# A minibinder against a hemerythrin domain

The target was a hemerythrin domain-containing protein from Ignavibacteria. Its binding site combined a helical surface rich in methionine and other nonpolar residues with a neighboring glycine-rich loop.

Target sequence: MKPTDILKKEHRAIERMLRILDTVAEQAEAGEKIPSFIFRDAIRFLQQFADKCHHGKEEAILFPAMVQKGFSQNGGPIGVMLGEHDEGREHIRAMLSALERYEQNDRSAVRELANHSHAFTELLRMHIHKEDNILFMMAEQSLSETEQQKLLDEFFRVEQDEQTTMMKKELLDLLVRMEGEYVTPQLQK

Starting binder, 63 residues: MSEKTKKKLKLFLLMLKFAILTGEVDDPDEFIPSYFKFDDDFDREIYRYAKREYYRYLRRRRR

The two are predicted to dock like this:
């Protein structure tokens, strides 16, 4: 098992949440009354699972190891990935701002919430594609088997505490529940 | 070709693919990753050939 296999597996869960977010944003734009906690739960998953845990491992562990192999820290592929992580954080902040107004019955906020939701999902889909198909292959080619095993051990070390394990389980359970409520019925139509 | 050279060539082609996908380079003859160092002129010739073959492949697939 490679450290990049862990990250790719997490990408699959993230992509499922991106689909949920697009679906509920489209429903809200169409005039359906989507409870605000649905958006808040999706954003919580994206902040905790996708950003804190997943991007956290990339930024603190994978990318520094690649920089030690000669990759640029602030340019090239790693610079692009870091910039897209920051852009994603900006969209999340804008979604939260619009969501607060949505919760206060400002119906004009629905379009802004949906626009930032779709901008975020478009950004992250292409971001994931570049990592899956190019950047992670660069890492695998540049790092020895021993170096990759050390990164894998570090991934387990930073997430082995009980609080993080419980949080990730709760987030994955949330993903399954939301998917069954909002995506599976849509596909059956 | 040595295993070291094969690894460097593969890495270069991944960097080229990334640069093309992100819009950094439209012309393969102009792509020189500043953070990538070649060992000698032999590597440069293999690399130049591989770059042209990759661009030929991309043109057949997309546009």
């Amino acid at each position: 098992m490679k450290p990049t296999d862990i990250l790719k597996k997490e990408h699959r869960a993230i992509e499922r949440m991106l689909r949920i977010l697009d679906t509920v944003a489209e429903q809200a734009e169409a005039g359906e009354k989507i409870p605000s906690f649905i958006f808040r739960d999706a954003i919580r998953f994206l902040q905790q699972f996708a950003d804190k845990c997943h991007h956290g491992k990339e930024e603190a562990i994978l990318f520094p190891a690649m920089v030690q192999k000669g990759f640029s820290q602030n340019g090239g592929p790693i610079g692009v990935m870091l910039g897209e992580h920051d852009e994603g954080r900006e969209h999340i902040r804008a979604m939260l701002s619009a969501l607060e107004r949505y919760e206060q019955n400002d119906r004009s906020a629905v379009r802004e919430l949906a626009n930032h939701s779709h901008a975020f999902t478009e950004l992250l889909r292409m971001h994931i594609h570049k990592e899956d198909n190019i950047l992670f292959m660069m890492a695998e080619q540049s790092l020895s088997e021993t170096e990759q095993q050390k990164l894998l051990d570090e991934f387990f070390r930073v997430e082995q505490d009980e609080q993080t394990t419980m949080m990730k389980k709760e987030l994955l359970d949330l993903l399954v529940r939301m998917e069954g409520e909002y995506v599976t019925p849509q596909l059956q139509k | 070709m040595s295993e070291k050279t094969k690894k460097k060539l593969k890495l270069f082609l991944l960097m080229l693919k990334f640069a093309i996908l992100t819009g950094e380079v439209d012309d393969p003859d102009e792509f020189i990753p500043s953070y990538f160092k070649f060992d000698d002129d032999f590597d440069r010739e293999i690399y130049r050939y591989a770059k042209r073959e990759y661009y030929r492949y991309l043109r057949r697939r997309r546009r």

The binder's first helix lay across the target's K130, I134, M137, M138 and Q141 and reached P77, V80 and M81, while a binder loop met G76 and P77. All structures and binding outcomes described here were computed, not measured. Each variant was made from the current lead, initially the starting design, and its edits were kept only if it surpassed that lead.

## The first helix and the loop beyond it

The first edit, L14I, changed a binder leucine that rested on the target's I134, M137 and M138. Once it was in the sequence, predicted affinity was lower, and the binder could not be placed reliably. Isoleucine is as nonpolar as leucine but branches nearer the backbone, so shape probably mattered here.

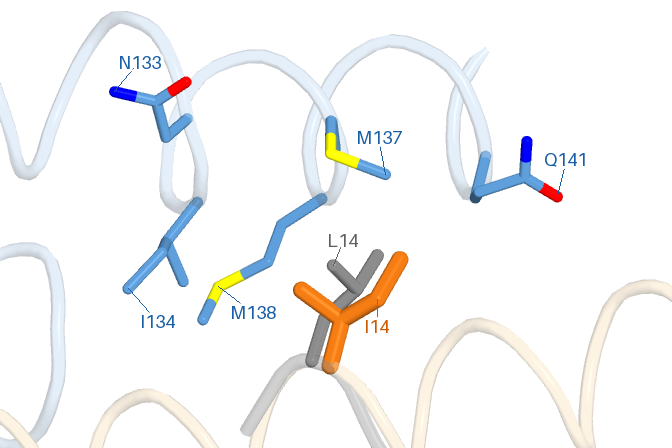
L14I beside target I134, M137 and M138, with the old side chain gray, the new one orange and target residues blue. Throughout, dashed lines are the polar contacts of just the one model drawn; the text counts only contacts that most of the models share.

D27N removed the charge from a binder loop residue with no steady hold on the target. This variant roughly kept its predicted affinity and was not adopted. The asparagine also made no lasting contact, which may explain the indifference.

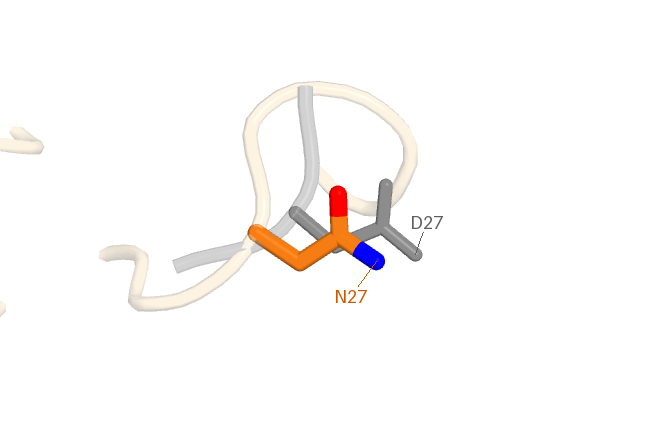
D27N, with no target residue near enough to draw.

K17W, F18L and T22E came together. Binder K17 had touched the target's I134, T22 had touched K130, and F18 had spanned P77, V80, M81, K130, I134 and M138. The variant was predicted to bind far more weakly than the current lead. No dependable pose emerged. Losing the broad aromatic ring was a plausible cause, though the edits were not separated.

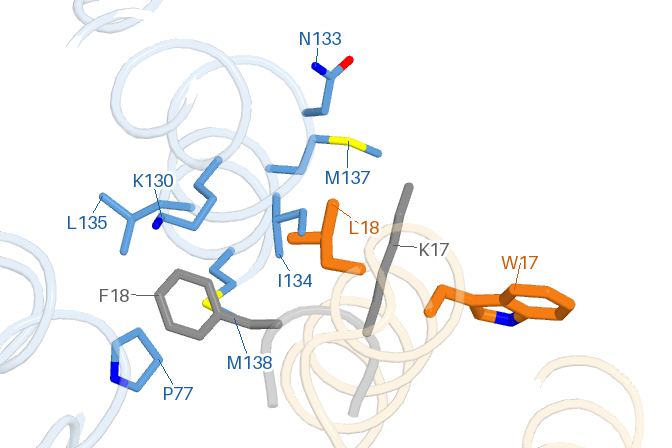
F18L and K17W, laid onto the earlier pose, near target P77, K130, I134 and M138.

L14K and K17S replaced two binder residues that shared the target's I134, with L14 also covering M137 and M138. With both included, the binder was expected to fall far short of the current lead. Its position was uncertain, but a charged lysine would probably be costly to bury against those nonpolar side chains.

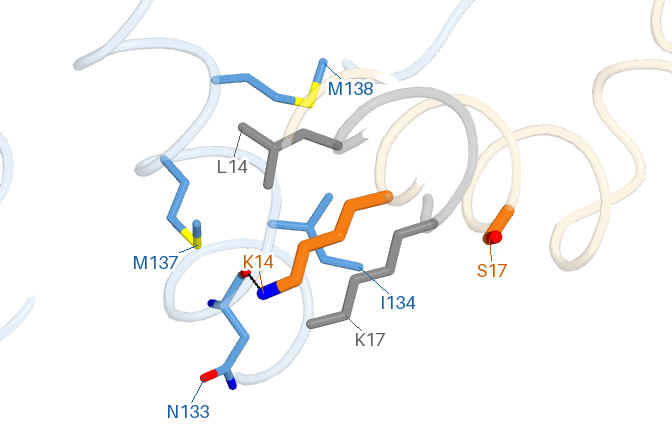
L14K and K17S near target I134, M137 and M138.

L14I returned alongside F18L, altering two binder residues that lay against the target's I134 and M138. Computed affinity dropped sharply, and no reliable complex was obtained. The loss exceeded that of L14I alone, suggesting that leucine could not fill the space of the ring at position 18.

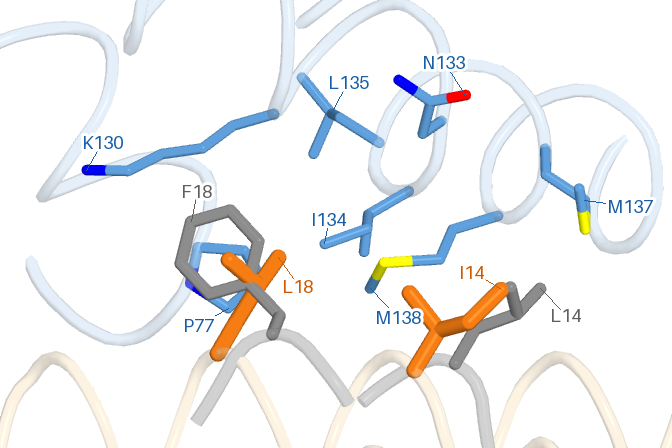
F18L and L14I near target P77, I134, M137 and M138.

## The edges of the nonpolar patch

M15L and Y35W changed a binder methionine touching the target's M138 and a loop tyrosine touching G76 and P77. With this pair, the binder was predicted to hold the target less avidly. It had no well-defined pose, so contacts could not show which edit was responsible.

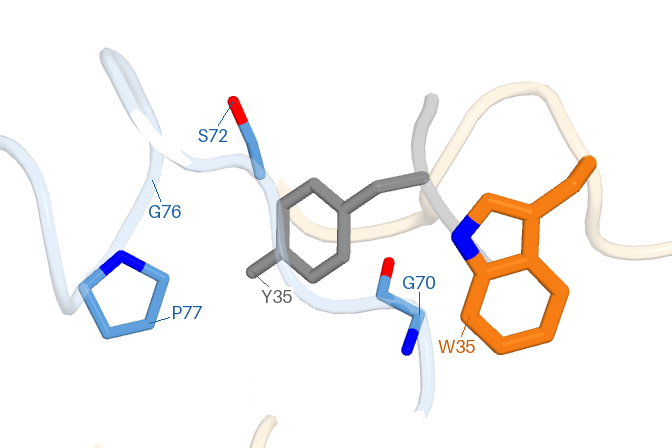
Y35W, laid onto the earlier pose, near target S72, G76 and P77.

F18S and T22N replaced the binder ring lying between the target's P77 and I134, and the threonine beside its K130. Once both were present, predicted affinity was much lower. The binder lacked a settled position, plausibly because a small polar serine could not cover the ring's nonpolar footprint.

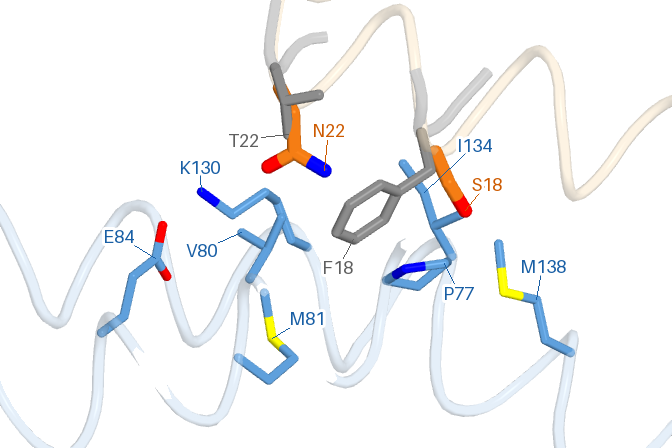
F18S and T22N, laid onto the earlier pose, near target V80, M81, K130 and I134.

K7Y and L14V altered a binder lysine that grazed the target's Q141 and the leucine over I134, M137 and M138. This variant lost predicted affinity and could not be positioned with confidence. Valine branches early, like isoleucine, and may have fitted poorly for the same reason, although K7Y could also have contributed.

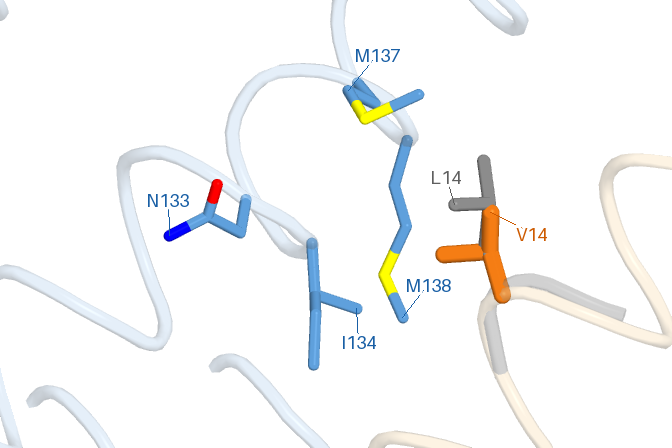
L14V, laid onto the earlier pose, near target I134, M137 and M138.

Next came L21H, T22I and Y35S. Binder L21 and T22 had leaned on the target's K130, and Y35 on G76 and P77. Modelled binding was weaker than for the current lead, with no trustworthy pose. Lost nonpolar surface at position 21 or 35 was one possible reason.

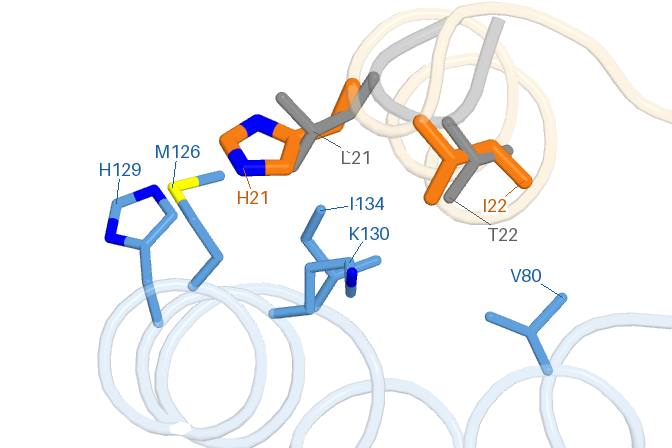
L21H and T22I near target V80, K130 and I134.

M15W alone enlarged a binder side chain that met the target's M138. With it included, the binder was expected to underperform the current lead. Its placement was unresolved, but a rigid indole may have been harder to accommodate than flexible methionine.

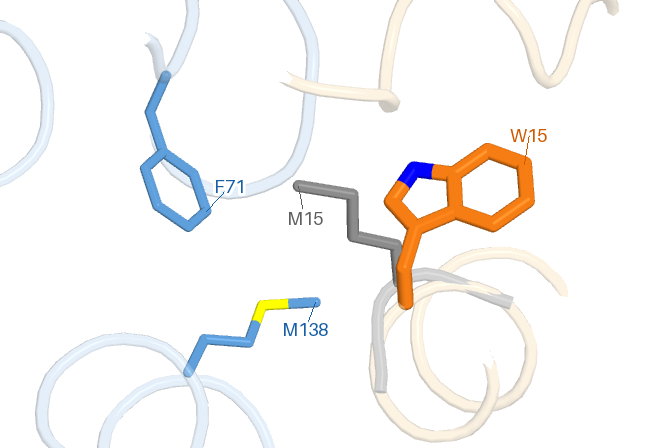
M15W near target F71 and M138.

## The glycine-rich loop and the adjoining helices

S34G removed the side chain of a binder loop serine that had no consistent target contact. Computed affinity went up, and this variant became the current lead. G34 brushed the target's S72, G75, G76 and P77. Such light contact suggested an indirect benefit: glycine permits unusual backbone angles and may have let the two loops settle closer together.

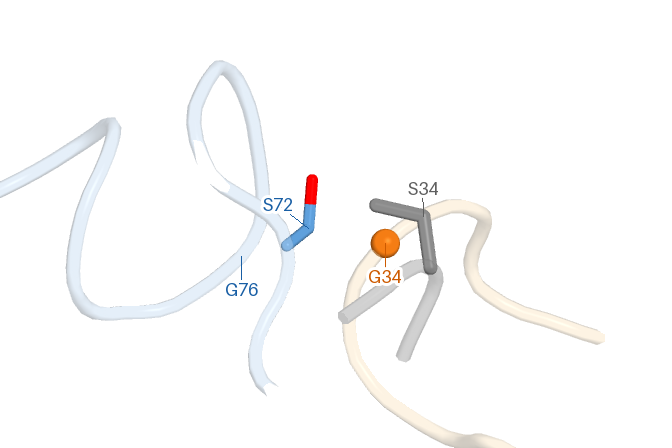
S34G near target S72 and G76, with the old binder laid onto the new pose.

K17Q and L21V changed binder helix residues resting on the target's I134 and K130, respectively. With these edits, the binder was predicted to bind more avidly, and both joined S34G in the current lead. Q17 still met I134, while V21 reached both K130 and I134. Elsewhere, binder F31 gained contact with the target's G76, P77 and V80, as Y35 left P77. Removing a positive charge near the target's K130 or adjusting the packing could have helped, but neither edit was tested alone.

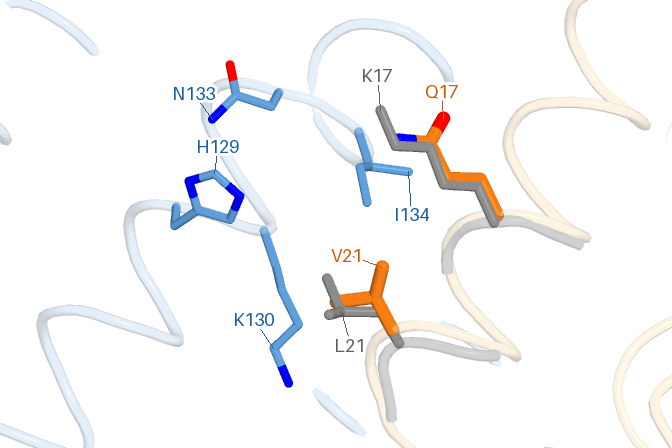
L21V and K17Q near target K130, N133 and I134.

M15W was tried again, now that binder M15 touched the target's F71 as well as M138. Once it was introduced, predicted affinity was lower. The tryptophan only skimmed M138, and the binder shifted. Its T22 gained a hydrogen bond to the target's K130 and its F31 engaged F71 and S72, but F18 lost L135 and M138, and V21 lost I134. The bulky ring apparently displaced the helix at a cost the new contacts did not repay.

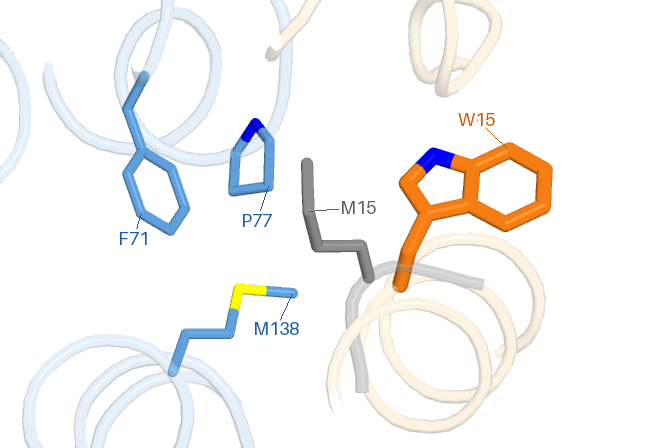
M15W near target F71, P77 and M138.

## The aromatic contacts and their neighbors

F18W, P33R and Y35W were combined. Binder F18 had filled the patch between the target's P77 and M138, P33 had no steady contact, and Y35 had met S72, G75 and G76, with a backbone hydrogen bond to S72. The variant lost predicted affinity. W18 kept the old contacts except L135, W35 retained the hydrogen bond and reached F71 and P77, and R33 stayed unengaged. However, binder L14, V21 and F31 lost the target's I134, K130 and P77, respectively. Replacing proline may have loosened the loop, though the contacts did not establish a cause.

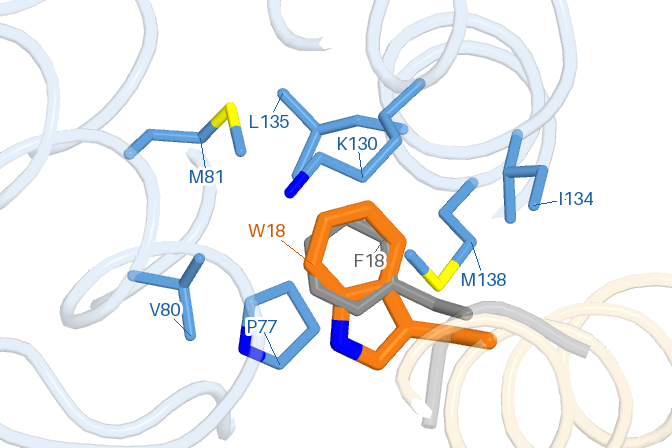
F18W near target P77, V80, M81, I134 and L135.

L11I, L14H and E24Y followed. Both binder leucines had touched the target's M138, L14 also met I134 and M137, and E24 had no regular partner on the target. This binder was computed to bind far more weakly than the current lead and had no credible pose. Polar histidine at position 14 was a likely contributor, consistent with the earlier replacements there.

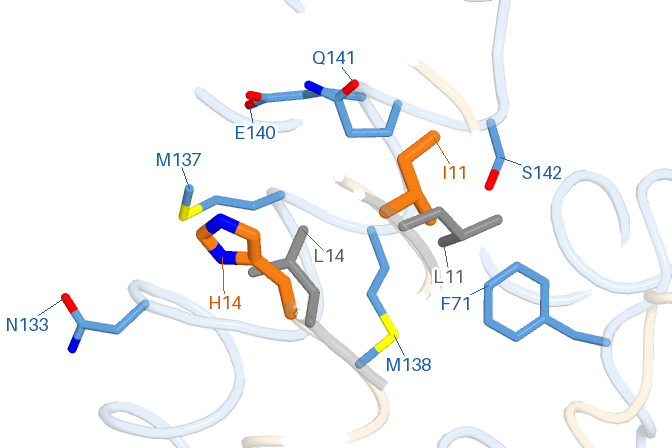
L14H and L11I, laid onto the earlier pose, near target M137, M138 and Q141.

F18W and Y35W were then joined by F36Y. Binder F18 had occupied the nonpolar patch, Y35 had lain along the target's S72, G75 and G76, and F36 against G70 and F71. With all three included, the binder was expected to outbind the current lead, which it replaced.

W18 covered the target's P77, V80, M81, K130, I134 and M138. W35 met F71, G75, G76 and P77 and kept the backbone bond to S72, while Y36 stayed on G70 and F71. Binder K7 gained a hydrogen bond to the target's L143 backbone, whereas M15, V21 and F31 lost M138, K130 and G76, respectively. The larger rings may have covered the site better, but the same tryptophans had fared worse alongside P33R. Keeping P33, adding Y36, or both evidently made the difference.

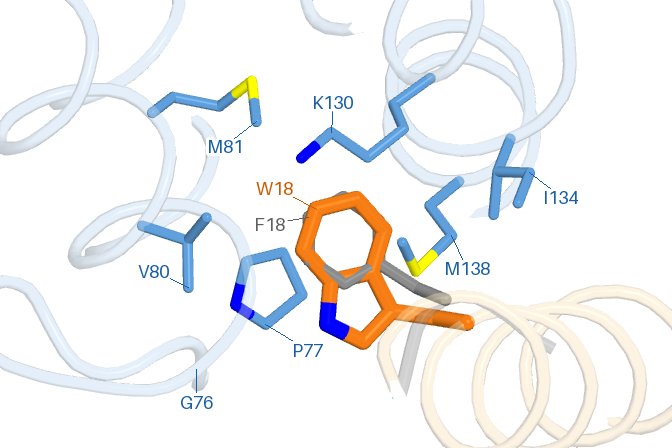
F18W near target P77, V80, M81, K130 and M138.

F38L changed a binder loop phenylalanine with no persistent target contact. With it, the binder was predicted to bind far less avidly. The leucine made no steady contact either, so the interface did not explain the loss. The ring may have supported the binder's own loop or core.

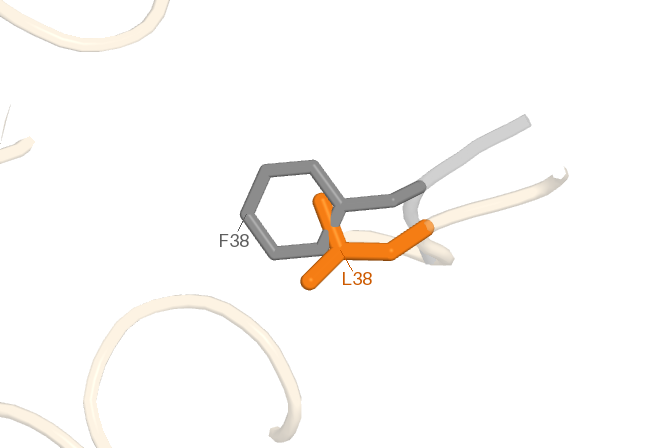
F38L, with no target residue close enough to show.

## The whole interface

The best design carried K17Q, F18W, L21V, S34G, Y35W and F36Y. It was predicted to bind far better than the starting design, and its interface was modelled with confidence.

Final sequence: MSEKTKKKLKLFLLMLQWAIVTGEVDDPDEFIPGWYKFDDDFDREIYRYAKREYYRYLRRRRR

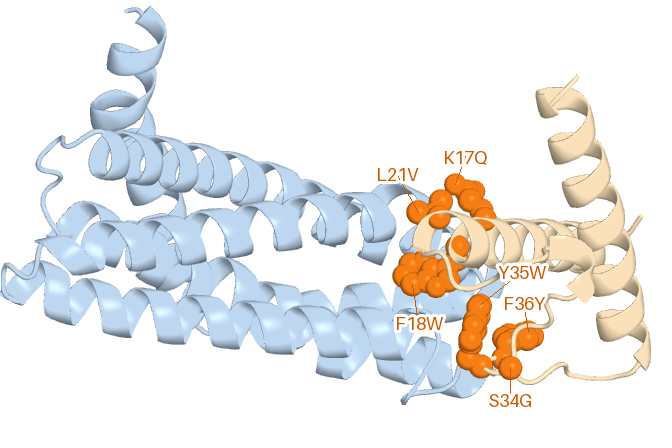
The final complex, with the target pale blue, the binder pale orange and side chains that differ from the start as orange spheres.

The predictions favored a binder helix presenting a nonpolar face to the target's I134, M137 and M138, with leucine at position 14, flanked by L11, and a large aromatic at 18 reaching P77, V80 and M81. They preferred flexible methionine to tryptophan at 15, and favored glutamine at 17 paired with valine at 21. In the binder loop, they favored glycine at 34 and aromatics at 35 and 36, with backbone hydrogen bonds from W35 and K37 to the target's S72 and G70.

The predictions argued against early-branching or polar residues at 14, smaller side chains at 18 and replacement of P33, although much of that evidence came from combined edits. They also favored keeping F38, even though it had no steady contact with the target.